The target is the RNA polymerase sigma factor SigV from Bacillota.

Target sequence: MKQDIYDLTVAYILENQEKCYRLAYSYVQDRDSALDVVQNSICQALEKCWGLRNPAAMKTWFYRIVVNEALQYLRKNKKEISTEPSEIREEPYQEYGFEKADMDSNEVYEEIQKLPEDMKTVIILRFYEELSLQEISEVTKTNLSTVKSRLYAALKKLQKGLEEINYEKA

Starting nanobody, numbered sequentially along the chain: EVQLVESGGGLVQPGGSLTLSCAASGSISNIYNMAWYRQAPGKKRELVAGISLGGTTYYADSVKGRFTISRDNAKNSVYLQMNSLRAEDTAVYYCAVSTGYDPDDEHWGQGTLVTVSS

Predicted starting complex, target first:
Amino acid sequence: MKQDIYDLTVAYILENQEKCYRLAYSYVQDRDSALDVVQNSICQALEKCWGLRNPAAMKTWFYRIVVNEALQYLRKNKKEISTEPSEIREEPYQEYGFEKADMDSNEVYEEIQKLPEDMKTVIILRFYEELSLQEISEVTKTNLSTVKSRLYAALKKLQKGLEEINYEKA
Amino acid sequence: EVQLVESGGGLVQPGGSLTLSCAASGSISNIYNMAWYRQAPGKKRELVAGISLGGTTYYADSVKGRFTISRDNAKNSVYLQMNSLRAEDTAVYYCAVSTGYDPDDEHWGQGTLVTVSS
């Protein structure tokens, strides 16, 4: 039974190495840094897999390891915007105007890096990893309503930042 | 605290079908993972099927193609549809839910008996 979970973890990692790298890269924006995060994440996953009783949770469990390792890497090796939760008015989730393709520009990437950790994570998981809101709730151990509020607040900050760039160019 | 109530067990003939249900209630706001386990007399409890909050499923090899797990997140409920039942499926079936990835985050029901017999 525990041997089965180790084999499942190895198989999952082997099948998903490119996704793991992409996720790490979304945070650190550098190949060597992303490879370090990936290596650390794999080591953590293999050390911790004995505590994973339900294999159905494999995906979100591994995403959580990668996100935590990436954020830890940023805290050690790059200055970050505050980890304190931003004060956010509760507003209902609304349809956003961004498409996935819009999230690939250099300007958008730079604005994402300015976001607080909690907002950055929700944006990356939602738009680059295409996780459902339920999956994001699971990865971040954050209730669904808070995930929705963070996503909305993050999109508003991105829109404001991009509008300021356009204004400055004018 | 979290309370789990299983239902749907009973006596069924080989080849028959049953649907198990489990509803979670109490003070827990986030239930991430839900699962069905079973324990036959004299055997260790084994994982039968699991389902994540996002809908990813896992099945033991012994039940693949015969059993289907599903969940209703609005009701904090998990279901196990059991088809093509065999004598080997006779066991007490337990619902389990988790709020995290540690053993202390698991909550268990009292079990419901499934008997597959002519």

All structures and outcomes here come from computation, not from experiment.

## Arginine at 53

The first variant puts arginine in place of Leu53, a CDR2 residue that rests against the target's Glu138 and hydrogen-bonds to it through the backbone. In short, binding is likely worse, so the starting design remains the baseline. No reliable pose emerges, leaving it unclear why a positive charge near a glutamate does not help.

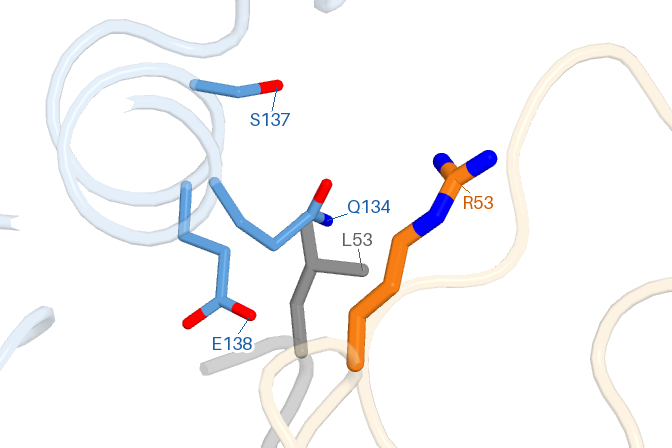
Arginine (orange) in place of the binder's Leu53 (gray), with target residues Gln134, Ser137 and Glu138 in blue. Only one of the repeated predictions is pictured each time, with dashes for its possible hydrogen bonds; some don't hold up in repeat predictions, and the text doesn't count them.

## Asparagine at 101

Next comes asparagine in place of Tyr101 in CDR3, which hydrogen-bonds to the target's Thr60 and lies against Trp61 and Arg64. Predicted affinity roughly matches the baseline, and tyrosine stays. The asparagine finds a hydrogen bond to the target's Lys141, which may offset the loss of the ring.

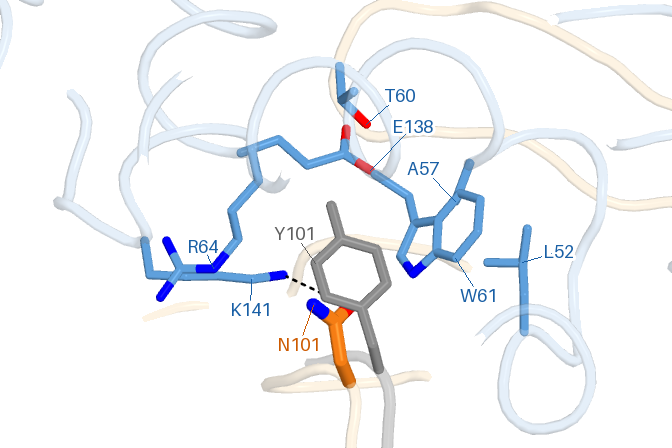
Asparagine in place of Tyr101, with target residues including Thr60, Trp61, Arg64 and Lys141.

## Glutamate at 98

This variant has glutamate in place of Ser98, a CDR3 residue with no consistent partner on SigV. Computed affinity goes up, making this the new baseline. Glu98 forms a salt bridge with the target's Arg53, plausibly because it has the reach and charge that serine lacks. The binder's Asn33 also settles against the target's Asn54, while Tyr101 loses touch with the target's Trp61.

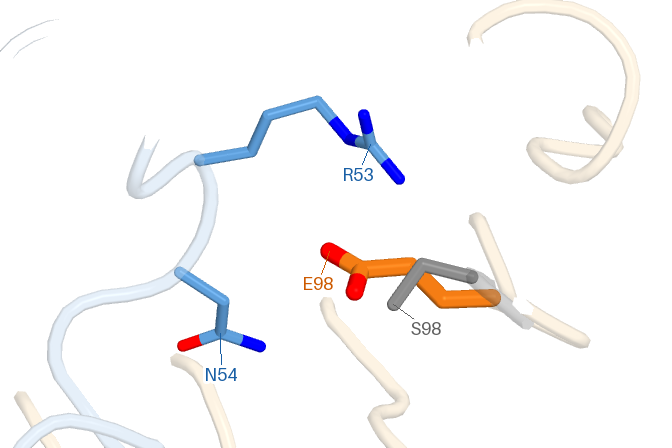
Glutamate in place of Ser98, with the target's Arg53 and Asn54.

## Valine at 98

Valine now goes in place of Glu98, the new partner of the target's Arg53. This form is predicted to perform far worse than the baseline and is dropped. It has no dependable pose, though a short, branched, uncharged side chain seems a poor match for this polar patch.

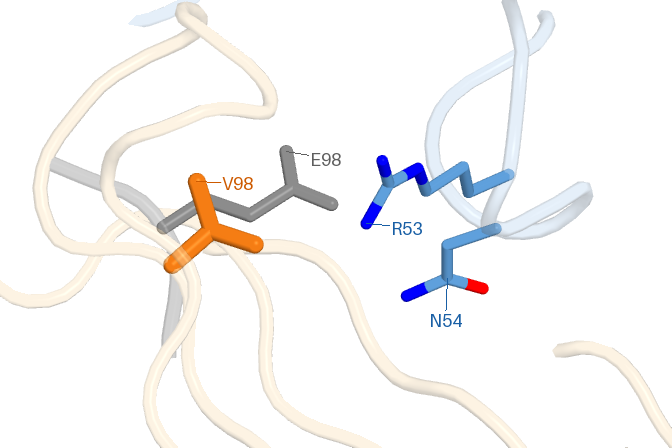
Valine in place of Glu98, with the target's Arg53 and Asn54.

## Isoleucine at 33

In CDR1, isoleucine goes in place of Asn33, which leans on the target's Asn54. With this mutation, SigV is expected to be engaged better than by the baseline, and it is carried forward. Ile33 keeps that contact and adds the target's Ala56 and Ala57, whose methyl groups probably suit a hydrophobic neighbor. The gain comes despite the loss of two links to the target: Met34's backbone hydrogen bond to Asn54 and Glu98's salt bridge.

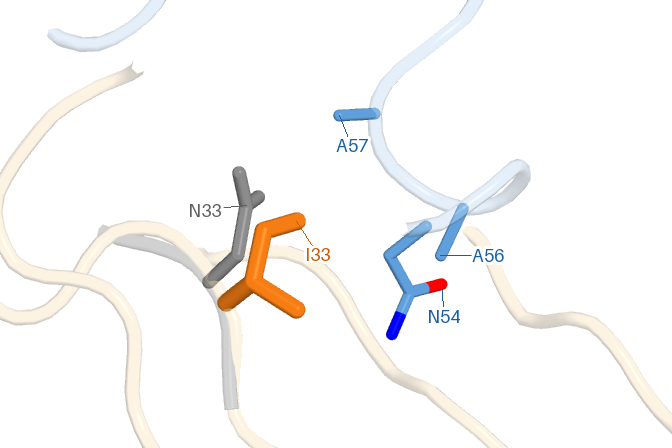
Isoleucine in place of Asn33, with the target's Asn54, Ala56 and Ala57.

## Lysine at 58

Here lysine stands in place of Tyr58, whose ring in CDR2 covers the target's Pro55 and Ala56. The short version is that binding is likely far worse, so tyrosine stays. The variant cannot be placed with confidence. Aromatic rings stack well on proline, and a flexible, charged chain is presumably a poor substitute.

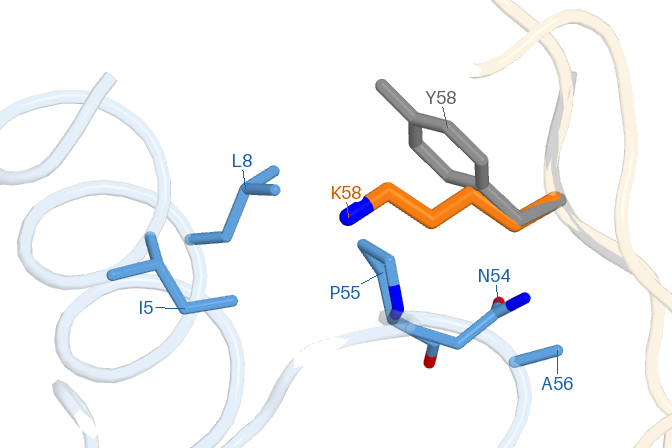
Lysine in place of Tyr58, laid onto the earlier design's pose, with target residues including Asn54, Pro55 and Ala56.

## Threonine at 98

This variant puts threonine in place of Glu98, which by now only grazes the target's Arg53 and Asn54. Modelled affinity falls sharply relative to the baseline, and glutamate is kept. Thr98 makes no lasting contact, but losing so light a touch hardly explains the drop. Glutamate's charge may still count at a distance, or the beta-branching shared by threonine and valine may disturb the loop.

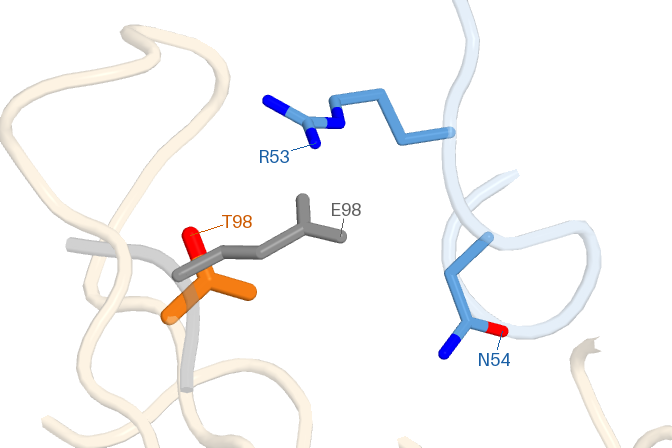
Threonine in place of Glu98, with the target's Arg53 and Asn54.

## Valine at 35

Valine goes in place of Ala35, a CDR1 residue that just brushes the target's Asn54. Under this mutation, predicted affinity goes down, so alanine remains. Val35 makes fuller contact with Asn54, but the extra bulk may crowd it more than support it.

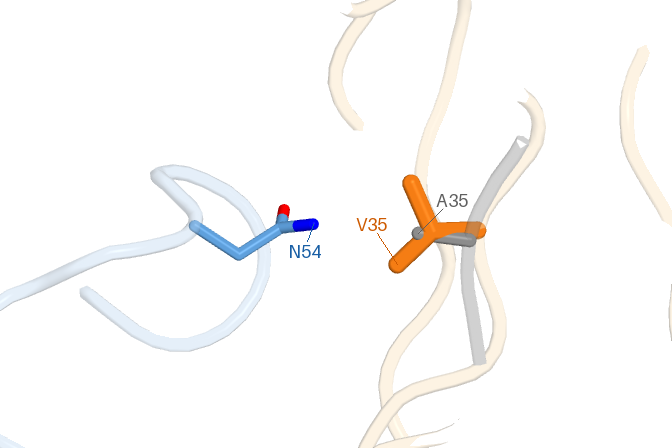
Valine in place of Ala35, with the target's Asn54.

## Phenylalanine at 33

Next is phenylalanine in place of Ile33, which sits on the target's Asn54, Ala56 and Ala57. Against SigV, this form is computed to perform better, and it becomes the baseline. The ring trades Ala56 for the target's Glu138. The binder's Tyr32 gains contact with the target's Ser137 and a hydrogen bond to its Thr142 backbone, and the binder's Met34 recovers its backbone bond to Asn54. By spanning two stretches of SigV, the ring may seat CDR1 more fully.

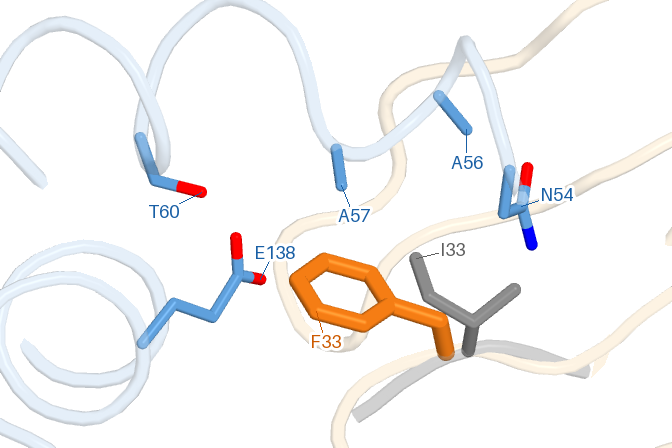
Phenylalanine in place of Ile33, with the target's Asn54, Ala56, Ala57, Thr60 and Glu138.

## Proline at 33

Proline goes in place of Phe33, which bridges the target's Asn54, Ala57 and Glu138. With proline there, predicted engagement is worse than the baseline's, and phenylalanine stays. Pro33 misses Asn54, and the neighboring Tyr32 lets go of the target's Ser137, Glu138 and Thr142. Proline's short reach and constrained backbone probably unsettle the loop.

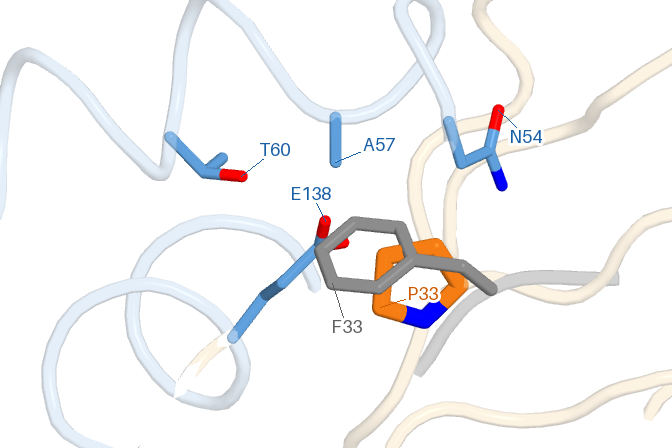
Proline in place of Phe33, with the target's Asn54, Ala57, Thr60 and Glu138.

## Threonine at 32

This variant has threonine in place of Tyr32, which lies across the target's Ser137, Glu138 and Lys141 and hydrogen-bonds to the Thr142 backbone. In brief, binding is likely worse, and the baseline stands. Thr32 seems too short to hold any contact, and the binder's Asn30 loses the target's Ser137 and Asn143. In CDR3, Tyr101 exchanges the target's Trp61, which it had regained, for Thr142. The binder's Pro103 and Asp104 add a backbone hydrogen bond and a salt bridge to the target's Arg53, apparently too little to compensate.

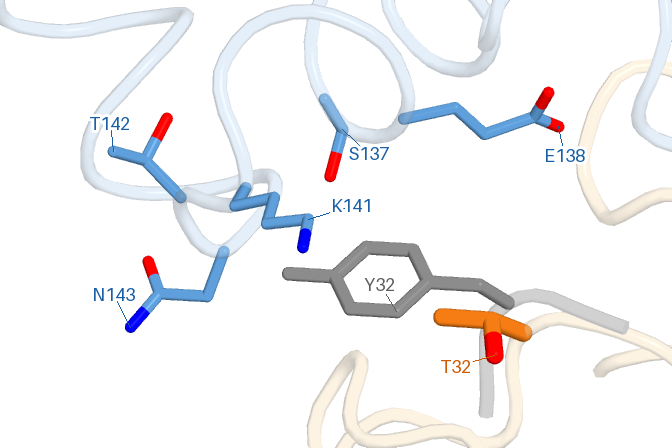
Threonine in place of Tyr32, with the target's Ser137, Glu138 and Lys141 to Asn143.

## Arginine at 32

Arginine is then tried in place of Tyr32, over the same target patch from Ser137 to Thr142. Expected affinity is far below the baseline, so tyrosine is retained. No convincing pose is found. Length alone seems not to replace the ring, and the target's Lys141 may repel the added charge.

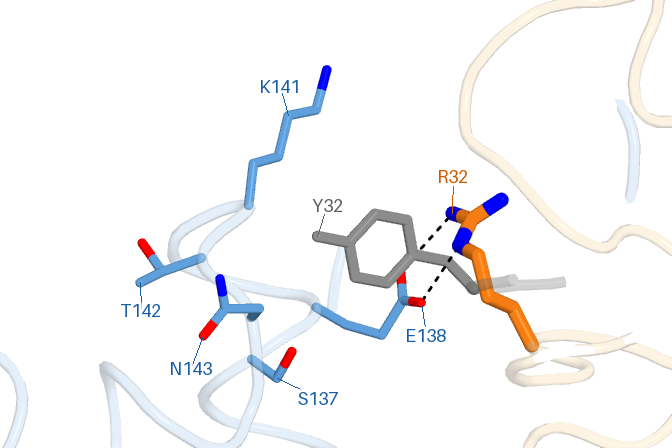
Arginine in place of Tyr32, with the target's Ser137, Glu138 and Lys141 to Asn143.

## Alanine at 50

In CDR2, alanine goes in place of Gly50, which skims the target's Asn54 and Ala56. Under this mutation, computed affinity drops steeply, and glycine stays. Ala50 touches the same residues just as lightly, yet Asn30 loses the target's Ser137 and Asn143, and Tyr32 also leaves Ser137. The local contacts do not explain this, though the added methyl may nudge the binder's loops out of position.

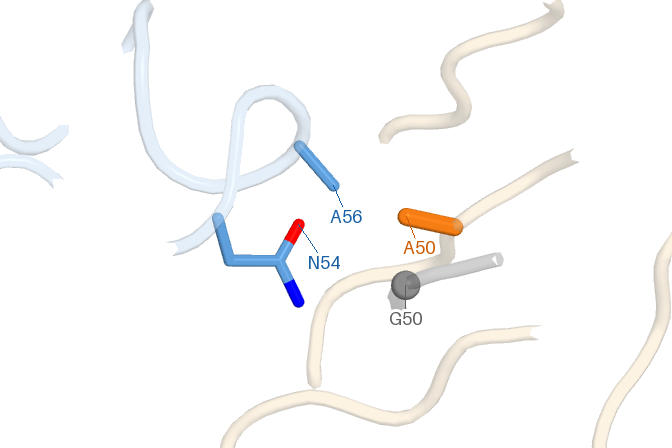
Alanine in place of Gly50, with the target's Asn54 and Ala56.

## Leucine at 33

Here leucine stands in place of Phe33, the ring touching the target's Asn54, Ala57 and Glu138. This form is predicted to perform on a par with the baseline, which is kept. Leu33 holds Asn54 and Ala57 but not Glu138, and the pose shifts. Asn30 and Tyr32 give up the target's Ser137, and Asn30 its Asn143 contact, while Tyr101 moves against Ser137 and hydrogen-bonds to it. These changes may roughly cancel.

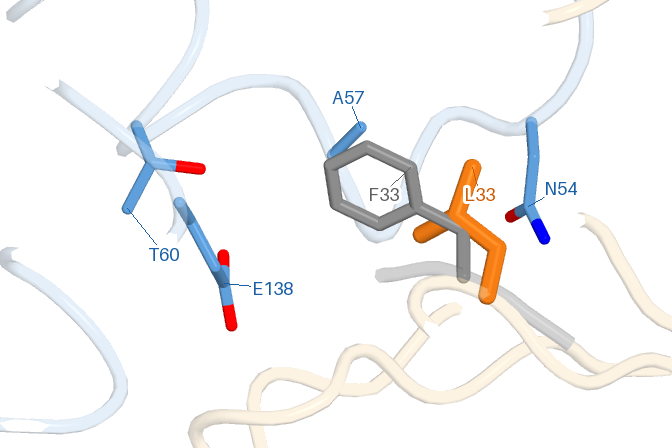
Leucine in place of Phe33, with the target's Asn54, Ala57, Thr60 and Glu138.

## Leucine at 35

Leucine goes in place of Ala35, which has only a glancing contact with the target's Asn54. With leucine there, SigV is expected to be engaged far worse than by the baseline, and alanine remains. The pose is uncertain, but the trend from alanine through valine to leucine suggests there is little room here.

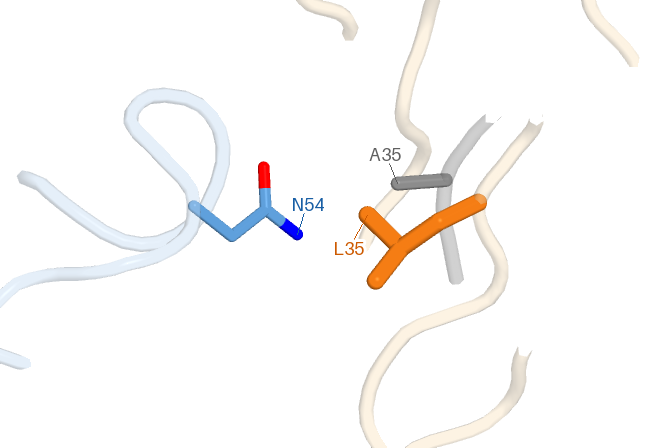
Leucine in place of Ala35, with the target's Asn54.

## Leucine at 106

This variant puts leucine in place of Glu106, a CDR3 residue that lies along the target's Arg53 and forms a salt bridge with it. The upshot is likely no change in binding, so glutamate stays. Leu106 still rests against Arg53, suggesting that nonpolar contact can stand in for this charge pair.

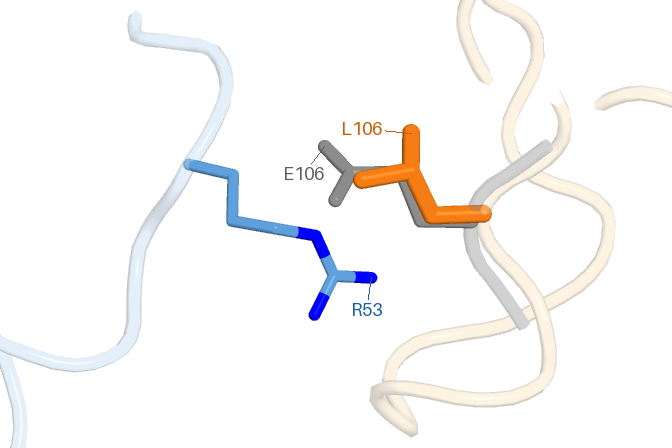
Leucine in place of Glu106, with the target's Arg53.

## The resulting design

The best design has phenylalanine in place of Asn33 and glutamate in place of Ser98. It is predicted to bind far better than the starting nanobody, with moderate confidence in the modelled interface.

Final sequence: EVQLVESGGGLVQPGGSLTLSCAASGSISNIYFMAWYRQAPGKKRELVAGISLGGTTYYADSVKGRFTISRDNAKNSVYLQMNSLRAEDTAVYYCAVETGYDPDDEHWGQGTLVTVSS

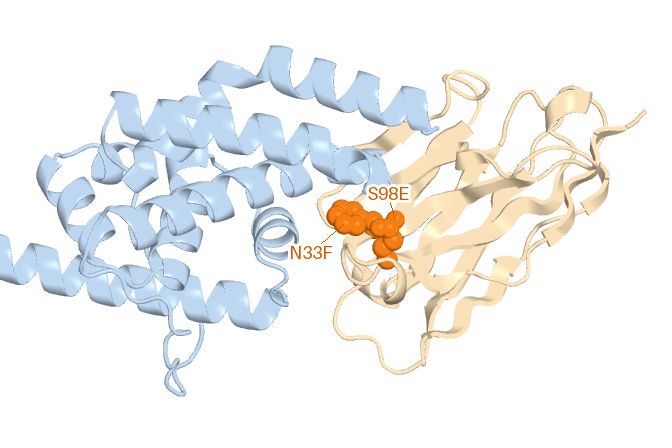
The whole final complex, with SigV in pale blue, the nanobody in pale orange and the side chains that differ from the start as orange spheres.

## What SigV wants from a binder

The predictions favor a binder that spans two target patches, Arg53 to Arg64 and Gln134 to Asn143. A sizeable hydrophobic side chain at binder position 33 sits between them, with phenylalanine and leucine doing about equally well. Tyrosine is favored at 32, over the target's Ser137 to Thr142, and at 58, over its Pro55 and Ala56. Glutamate is the best residue tried at 98, near the target's Arg53, and leucine is preferred to arginine at binder position 53, where the CDR2 backbone bonds to Glu138. Binder positions 101 and 106 look more forgiving, though each on the evidence of one mutation.

The predictions argue against added bulk at binder positions 35 and 50, both close to the target's Asn54. They also disfavor proline at 33, valine or threonine at 98, threonine at 32, and the long, positively charged side chains tried at 32, 53 and 58.